Q: How can a nanobody cover exposed leucines, isoleucines and valines while accommodating the lysines and aspartates among them? That is the problem at this site on the GATase cobBQ-type domain of Saccharophagus degradans cobyric acid synthase.

Target: HLKIRVPVWQRISNHTDFDPLRLHPQVDFAFVGPGQSLEGADLIILPGTKNTIADLNFMRSQGWDTQLAKHLRYGGKVLGICGGLQMLGTALHDPHGIESPASSVNGLGYLDFETTFTQHKTLLNLQGELHINDKPVAISGYEIHAGLSTGPAFQRPIIYCEGQPEGCRSADDQIIATYWHGLFSQPSA

Starting binder: QLQLVESGGGLVQAGGSMRLSCAASRNVLGFIVGWHRQAPGKQRELVAKILMWVTSYADSVKGRFTISRDNTKNTVYLQMNSLKVEDTAVYYCAASELETGETYWGQGTQVTVSS

This is the structural model for those sequences.
Amino acid sequence: HLKIRVPVWQRISNHTDFDPLRLHPQVDFAFVGPGQSLEGADLIILPGTKNTIADLNFMRSQGWDTQLAKHLRYGGKVLGICGGLQMLGTALHDPHGIESPASSVNGLGYLDFETTFTQHKTLLNLQGELHINDKPVAISGYEIHAGLSTGPAFQRPIIYCEGQPEGCRSADDQIIATYWHGLFSQPSA
Amino acid sequence: QLQLVESGGGLVQAGGSMRLSCAASRNVLGFIVGWHRQAPGKQRELVAKILMWVTSYADSVKGRFTISRDNTKNTVYLQMNSLKVEDTAVYYCAASELETGETYWGQGTQVTVSS
């Protein structure tokens, strides 16, 4: 079985997007709750959240940051989605107090970018191309946008939508991150 | 309907290398694609799996075998290095669709490792 683990944030969003993985007979899928371990996975998915800074603090309080580091050292893969992408950067800035009192915190530091939270959110249904292997593949998804992420990591995007790059990946390709949701519900034709 | 055709099998000496190919009739990005093998008189066993860029291996082949994919050719590869006589088997490609759970199998390709 392919082992996939998703840590459950207190403010987790869009968790039903994982139903194709959770229900698949060849996937050993689990949502990982407080006091439980992320260890032993092939893939850890950092899901979306309604409050990224609070849930990053929660993740650290569970020791999941240390377990994530170990997972990566042993060749495990990571996917960060939306708030999960934001956690993977070097810094998170909330100068207007959108998620909490105005603050800045260090991110997990795996991807060279910073995120600044904004008050505006949009929902877009999208069509594009996924660029994680040698040649691009058509994909669909949707985006909930609640922040501006900038930095050199985005010079290695994973999605192109009407020629516009999106997402990023680590230099060793172990980590992929995107603002797009719904990646696991692709049409088979 | 998904058709899978394996190729690249044959005879190889122990310590040698071989690459298997699994050509799919269409895009398998939304599939878990794997290699299984069955030695004479034994049950079919999983060797390796890939979903997008995520890979997983049986303990018996870790460090020796590598699964990879080329989405433009709809092809999944199994690179087998440091082959052992115990690796002798019919190797099957399988693809299981994420949304339905439906699994499709190839016809298999023989790999024989001689001492």

A: It needs nonpolar contact without stranded charges. The structures here are computed, and binding outcomes are predicted from them rather than measured. Each design mutates the working design, the best binder so far, and is compared with it.

Q: True or false: tryptophan 53 to glutamate with glutamate 99 to threonine would outperform the start.

A: Trp53 lies against target Leu43, Lys77, Val78 and Ile176 and hydrogen-bonds to Asp173's backbone; Glu99 meets target Ser185 and Gln186. False: predicted binding is far worse. No reliable pose emerges, though a charge plausibly suits Trp53's largely nonpolar surroundings poorly.

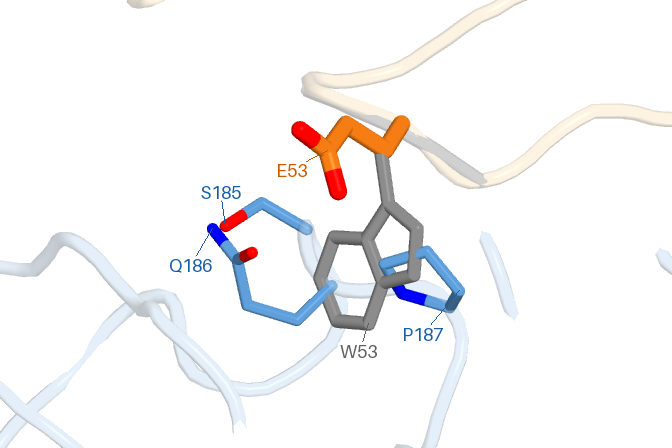
Tryptophan 53 to glutamate, old binder overlaid on the new pose, with the old side chain gray, the new orange, and target Ser185, Gln186 and Pro187 blue. Dashes in these pictures mark polar contacts in a single prediction; the description keeps to bonds found in a majority of the models.

Q: With only glutamate 99 to proline, does the binder hold on as well?

A: Glu99 contacts target Ser185 and hydrogen-bonds to Gln186's backbone. No, the modelled hold is probably weaker. Proline keeps the contact but loses the bond, which may explain it.

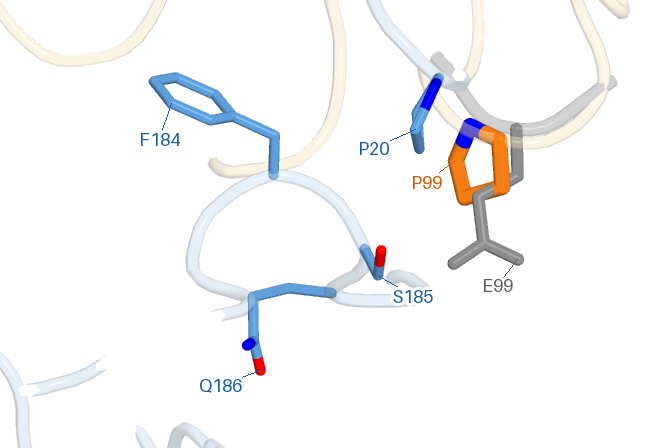
Glutamate 99 to proline, with target Pro20, Phe184, Ser185 and Gln186.

Q: How would you characterise lysine 49 to valine?

A: Lys49 hydrogen-bonds to target Gln26. The predicted effect is probably unfavourable. Valine touches target Leu2 but cannot supply that bond, and binder Glu97 and Leu98 lose contacts with target His24. Either loss could matter.

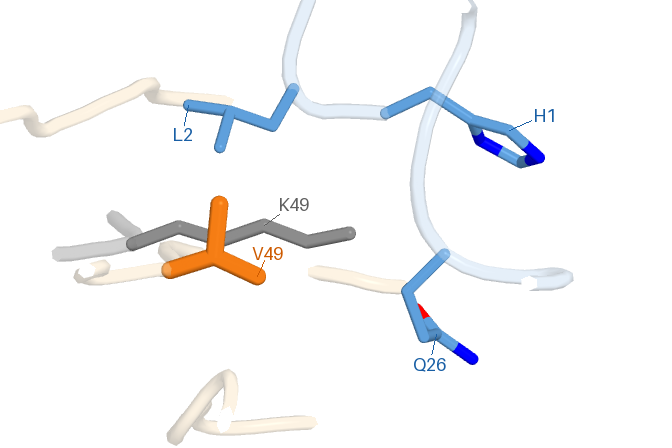
Lysine 49 to valine, with target His1, Leu2 and Gln26.

Q: What do tryptophan 53 to histidine, leucine 98 to tyrosine and threonine 103 to tyrosine do together?

A: Trp53 occupies the patch around target Leu43, Leu98 meets target Leu21 and His24, and Thr103 grazes target Gln26. The mutations greatly impair predicted binding. Without a dependable pose, contacts cannot say why.

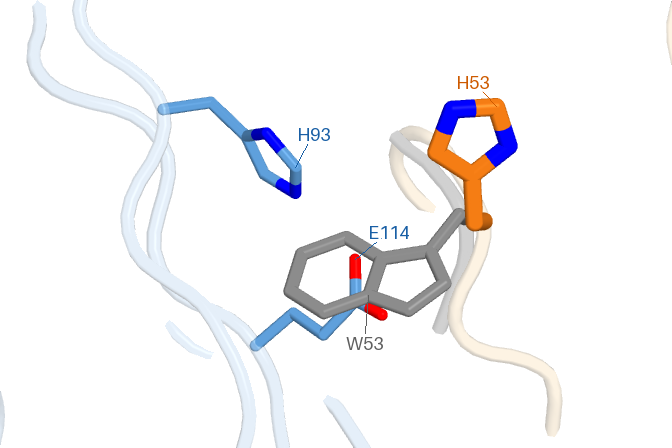
Tryptophan 53 to histidine, old binder overlaid on the new pose, with target His93 and Glu114.

Q: Does asparagine 27 to tyrosine with serine 96 to asparagine raise, lower or preserve binding?

A: Asn27 brushes target Val137, and Ser96 hydrogen-bonds to target His24. The pair sharply lowers predicted binding. The pose is uncertain; either larger side chain might fit badly.

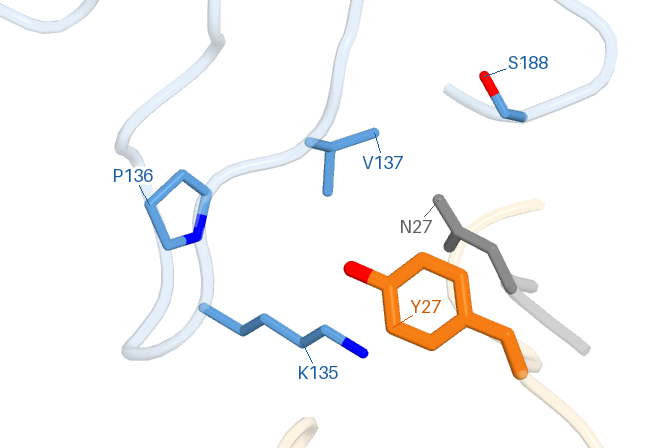
Asparagine 27 to tyrosine, with target Lys135, Pro136, Val137 and Ser188.

Q: Would tryptophan 53 to phenylalanine, threonine 55 to glycine and glycine 101 to leucine tighten or loosen the grip?

A: Trp53 covers the target's Leu43 patch, Thr55 skims target Asp42 and Lys77, and Gly101 skims target His24 and Pro25. Neither, likely: the computed grip is similar. Phe53 retains target Leu43, Lys77 and Ile176 without the hydrogen bond, Gly55 makes little contact, and Leu101 rests on target His24 and Pro25. A nonpolar ring may suffice at 53, unless the other mutations compensate.

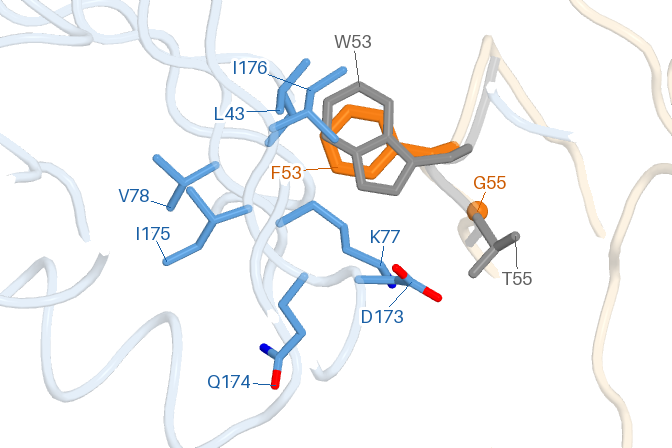
Tryptophan 53 to phenylalanine and threonine 55 to glycine, with target Leu43, Lys77, Val78, Asp173 and Ile176.

Q: True or false: leucine 29 to valine with glycine 101 to leucine would outperform the working design.

A: That is still the start, where Leu29 contacts target Val137 and Gly101 grazes target His24 and Pro25. False: the prediction is roughly a tie. Val29 keeps its partner and Leu101 makes fuller contact, apparently with little net benefit.

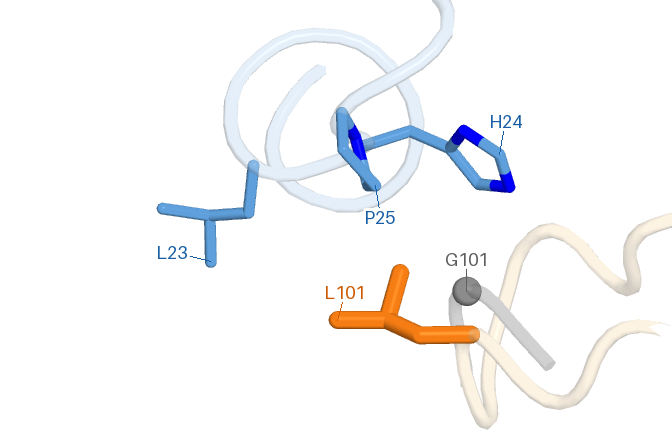
Glycine 101 to leucine, with target Leu23, His24 and Pro25.

Q: Does the hold survive threonine 55 to aspartate and serine 56 to asparagine?

A: Both old residues lightly touch target Asp42; Thr55 also brushes target Lys77, and Ser56 target Leu2. Yes, the predicted hold is even slightly better, making this the working design. Asp55 forms a salt bridge with target Lys77, and Asn56 hydrogen-bonds to target Asp42. Either polar pairing could account for the gain.

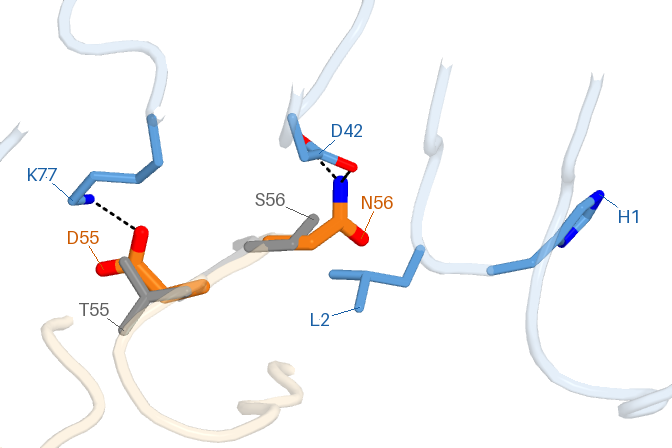
Threonine 55 to aspartate and serine 56 to asparagine, with target His1, Leu2, Asp42 and Lys77.

Q: Characterise the effect of leucine 29 to aspartate, glycine 30 to phenylalanine and phenylalanine 31 to methionine.

A: Leu29 now touches target Leu130 and Val137; the others have no stable partner. Favourable: predicted binding improves, and all three carry forward. Asp29 keeps target Val137, Met31 remains unengaged, and Phe30 spreads over target Leu130, Val137, Ile139 and Gln186. Covering these nonpolar strands plausibly helps, though the ring's contribution is not isolated.

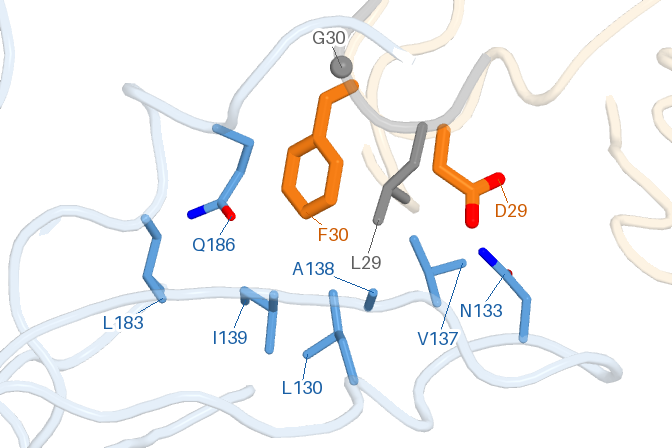
Glycine 30 to phenylalanine and leucine 29 to aspartate, with target Leu130, Asn133, Val137, Ile139 and Gln186.

Q: Explain what isoleucine 32 to tryptophan with glutamate 99 to asparagine does.

A: Ile32 sits against target His24, while Glu99 now only skims target Pro20 and the Ser185 loop. The pair severely impairs modelled binding. Trp32 reaches target His24 and Gln26, Asn99 stays peripheral, and binder Lys49 loses its bond to Gln26. The bulky indole may disturb that pairing.

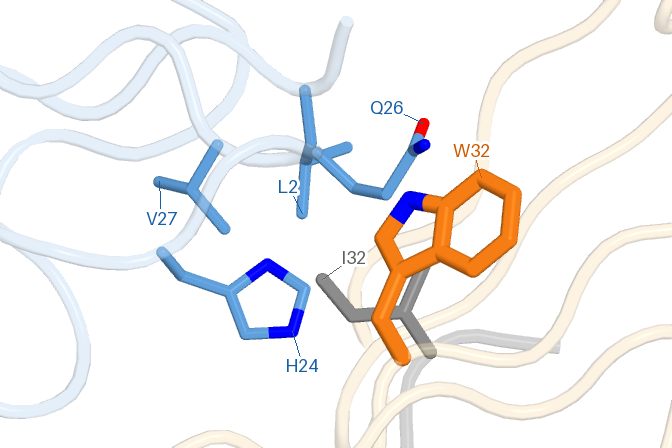
Isoleucine 32 to tryptophan, with target Leu2, His24, Gln26 and Val27.

Q: Do aspartate 29 to tyrosine, leucine 98 to serine and glycine 101 to histidine raise, lower or preserve binding?

A: Asp29 meets target Val137, Leu98 target Leu21 and Phe184, and Gly101, faintly, target His24 and Pro25. They lower predicted binding greatly. Tyr29 hydrogen-bonds to target Asn133, Ser98 bonds to target Pro20's backbone, and His101 touches target Pro25. These gains may not repay losing Leu98's nonpolar contacts and binder Lys49's bond to target Gln26.

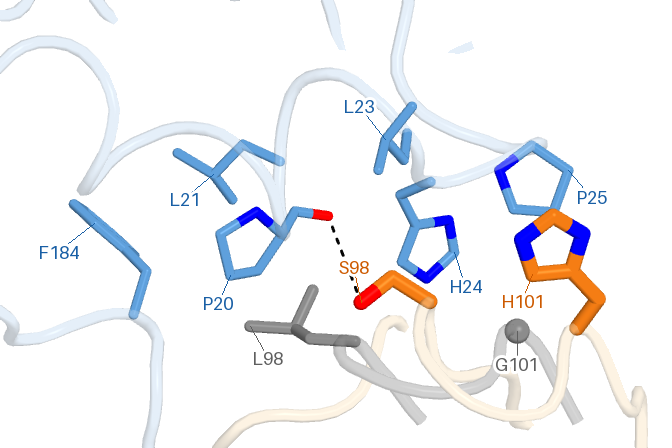
Leucine 98 to serine and glycine 101 to histidine, with target Pro20, Leu21, His24, Pro25 and Phe184.

Q: Would methionine 52 to tyrosine with glutamate 99 to phenylalanine tighten or loosen the grip?

A: Met52 leans on target Ile132, and Glu99 grazes the target's Ser185 loop. Loosen it, by prediction. Tyr52 adds target Leu130 and Phe184, and Phe99 lies along that loop, but binder Phe30 loses target Leu130 and Gln186, and binder Leu98 loses target Leu21. The new rings may displace useful contacts.

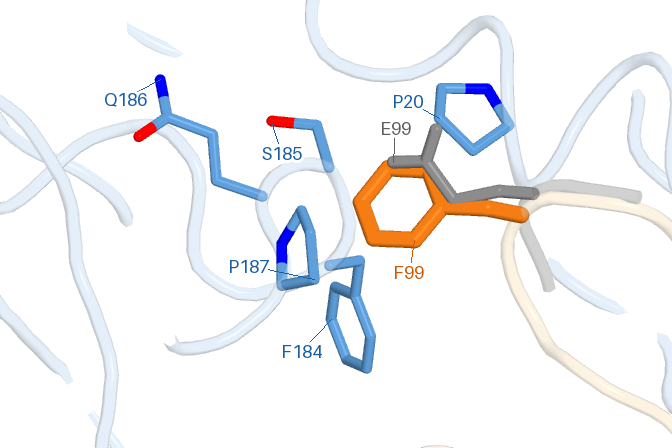
Glutamate 99 to phenylalanine, with target Pro20, Ser185, Gln186 and Pro187.

Q: True or false: valine 54 to phenylalanine would outperform the working design.

A: Val54 contacts target Asp42, Leu43 and Lys77. True: predicted binding improves, and the mutation is kept. Phe54 retains those partners and reaches target Leu2 and Ile4. The added nonpolar contact seems to outweigh the loss of binder Asp55's salt bridge.

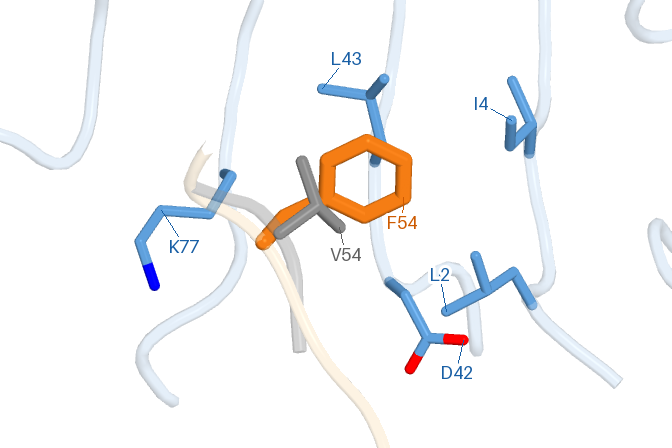
Valine 54 to phenylalanine, with target Leu2, Ile4, Asp42, Leu43 and Lys77.

Q: With valine 28 to threonine, phenylalanine 54 to valine and glutamate 97 to arginine, does the binder hold on as well?

A: Val28 has no consistent partner, Phe54 reaches target Leu2 and Ile4, and Glu97's backbone hydrogen-bonds to target His24. Yes, about as well in the prediction, so the working design stays. Thr28 remains unengaged and Val54 loses the extra reach, but Arg97 adds a bond to target Ala189's backbone and binder Asp55 regains its salt bridge. These gains may offset the missing ring.

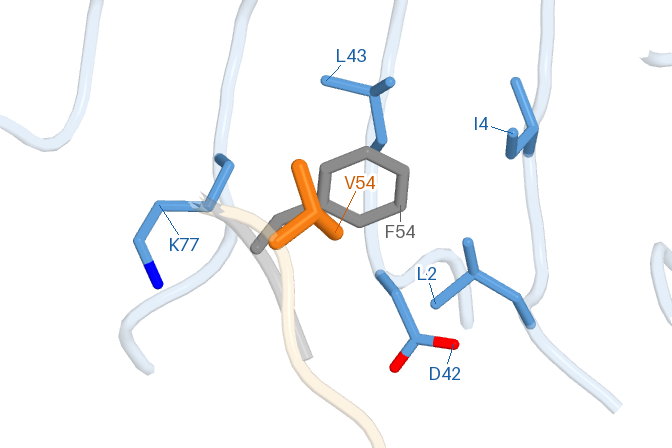
Phenylalanine 54 to valine, with target Leu2, Ile4, Asp42, Leu43 and Lys77.

Q: Which design is best overall?

A: The one carrying Asp29, Phe30, Met31, Phe54, Asp55 and Asn56. Its interface is confidently modelled, and its predicted binding is far better than the start's.

Its sequence: QLQLVESGGGLVQAGGSMRLSCAASRNVDFMIVGWHRQAPGKQRELVAKILMWFDNYADSVKGRFTISRDNTKNTVYLQMNSLKVEDTAVYYCAASELETGETYWGQGTQVTVSS

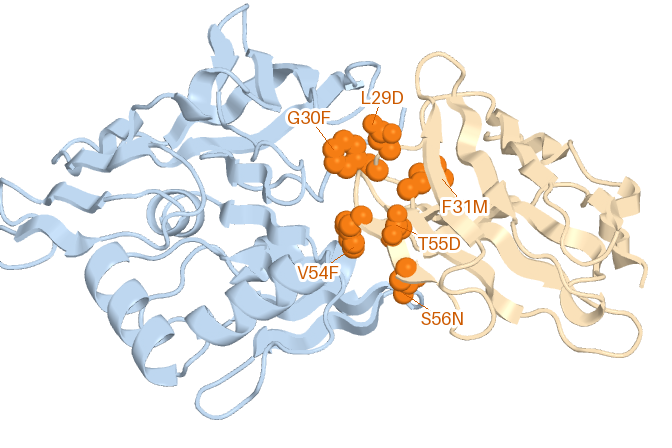
The final complex, target pale blue and binder pale orange, with side chains that differ from the start as orange spheres.

Q: What does this target want from a binder?

A: The predictions favour aromatic rings on its nonpolar strands: binder Trp53 against target Leu43 and Ile176, Phe54 against target Leu2 and Ile4, and probably Phe30 against target Leu130, Val137 and Ile139. Phenylalanine at 53 and valine at 54 can each tie when accompanied by other mutations. Binder Met52 and Leu98 add nonpolar cover around target Phe184.

Alongside these, the predictions favour hydrogen-bonding side chains: binder Lys49, Asn56 and Ser96 for target Gln26, Asp42 and His24, respectively. They lean against valine at 49 and proline at 99. They also disfavour designs with glutamate or histidine at 53, tryptophan at 32, tyrosine at 52 or a replaced Leu98, although each of those comes with other mutations. Added bulk looks most useful where it reaches uncovered nonpolar surface and leaves neighbouring packing largely intact.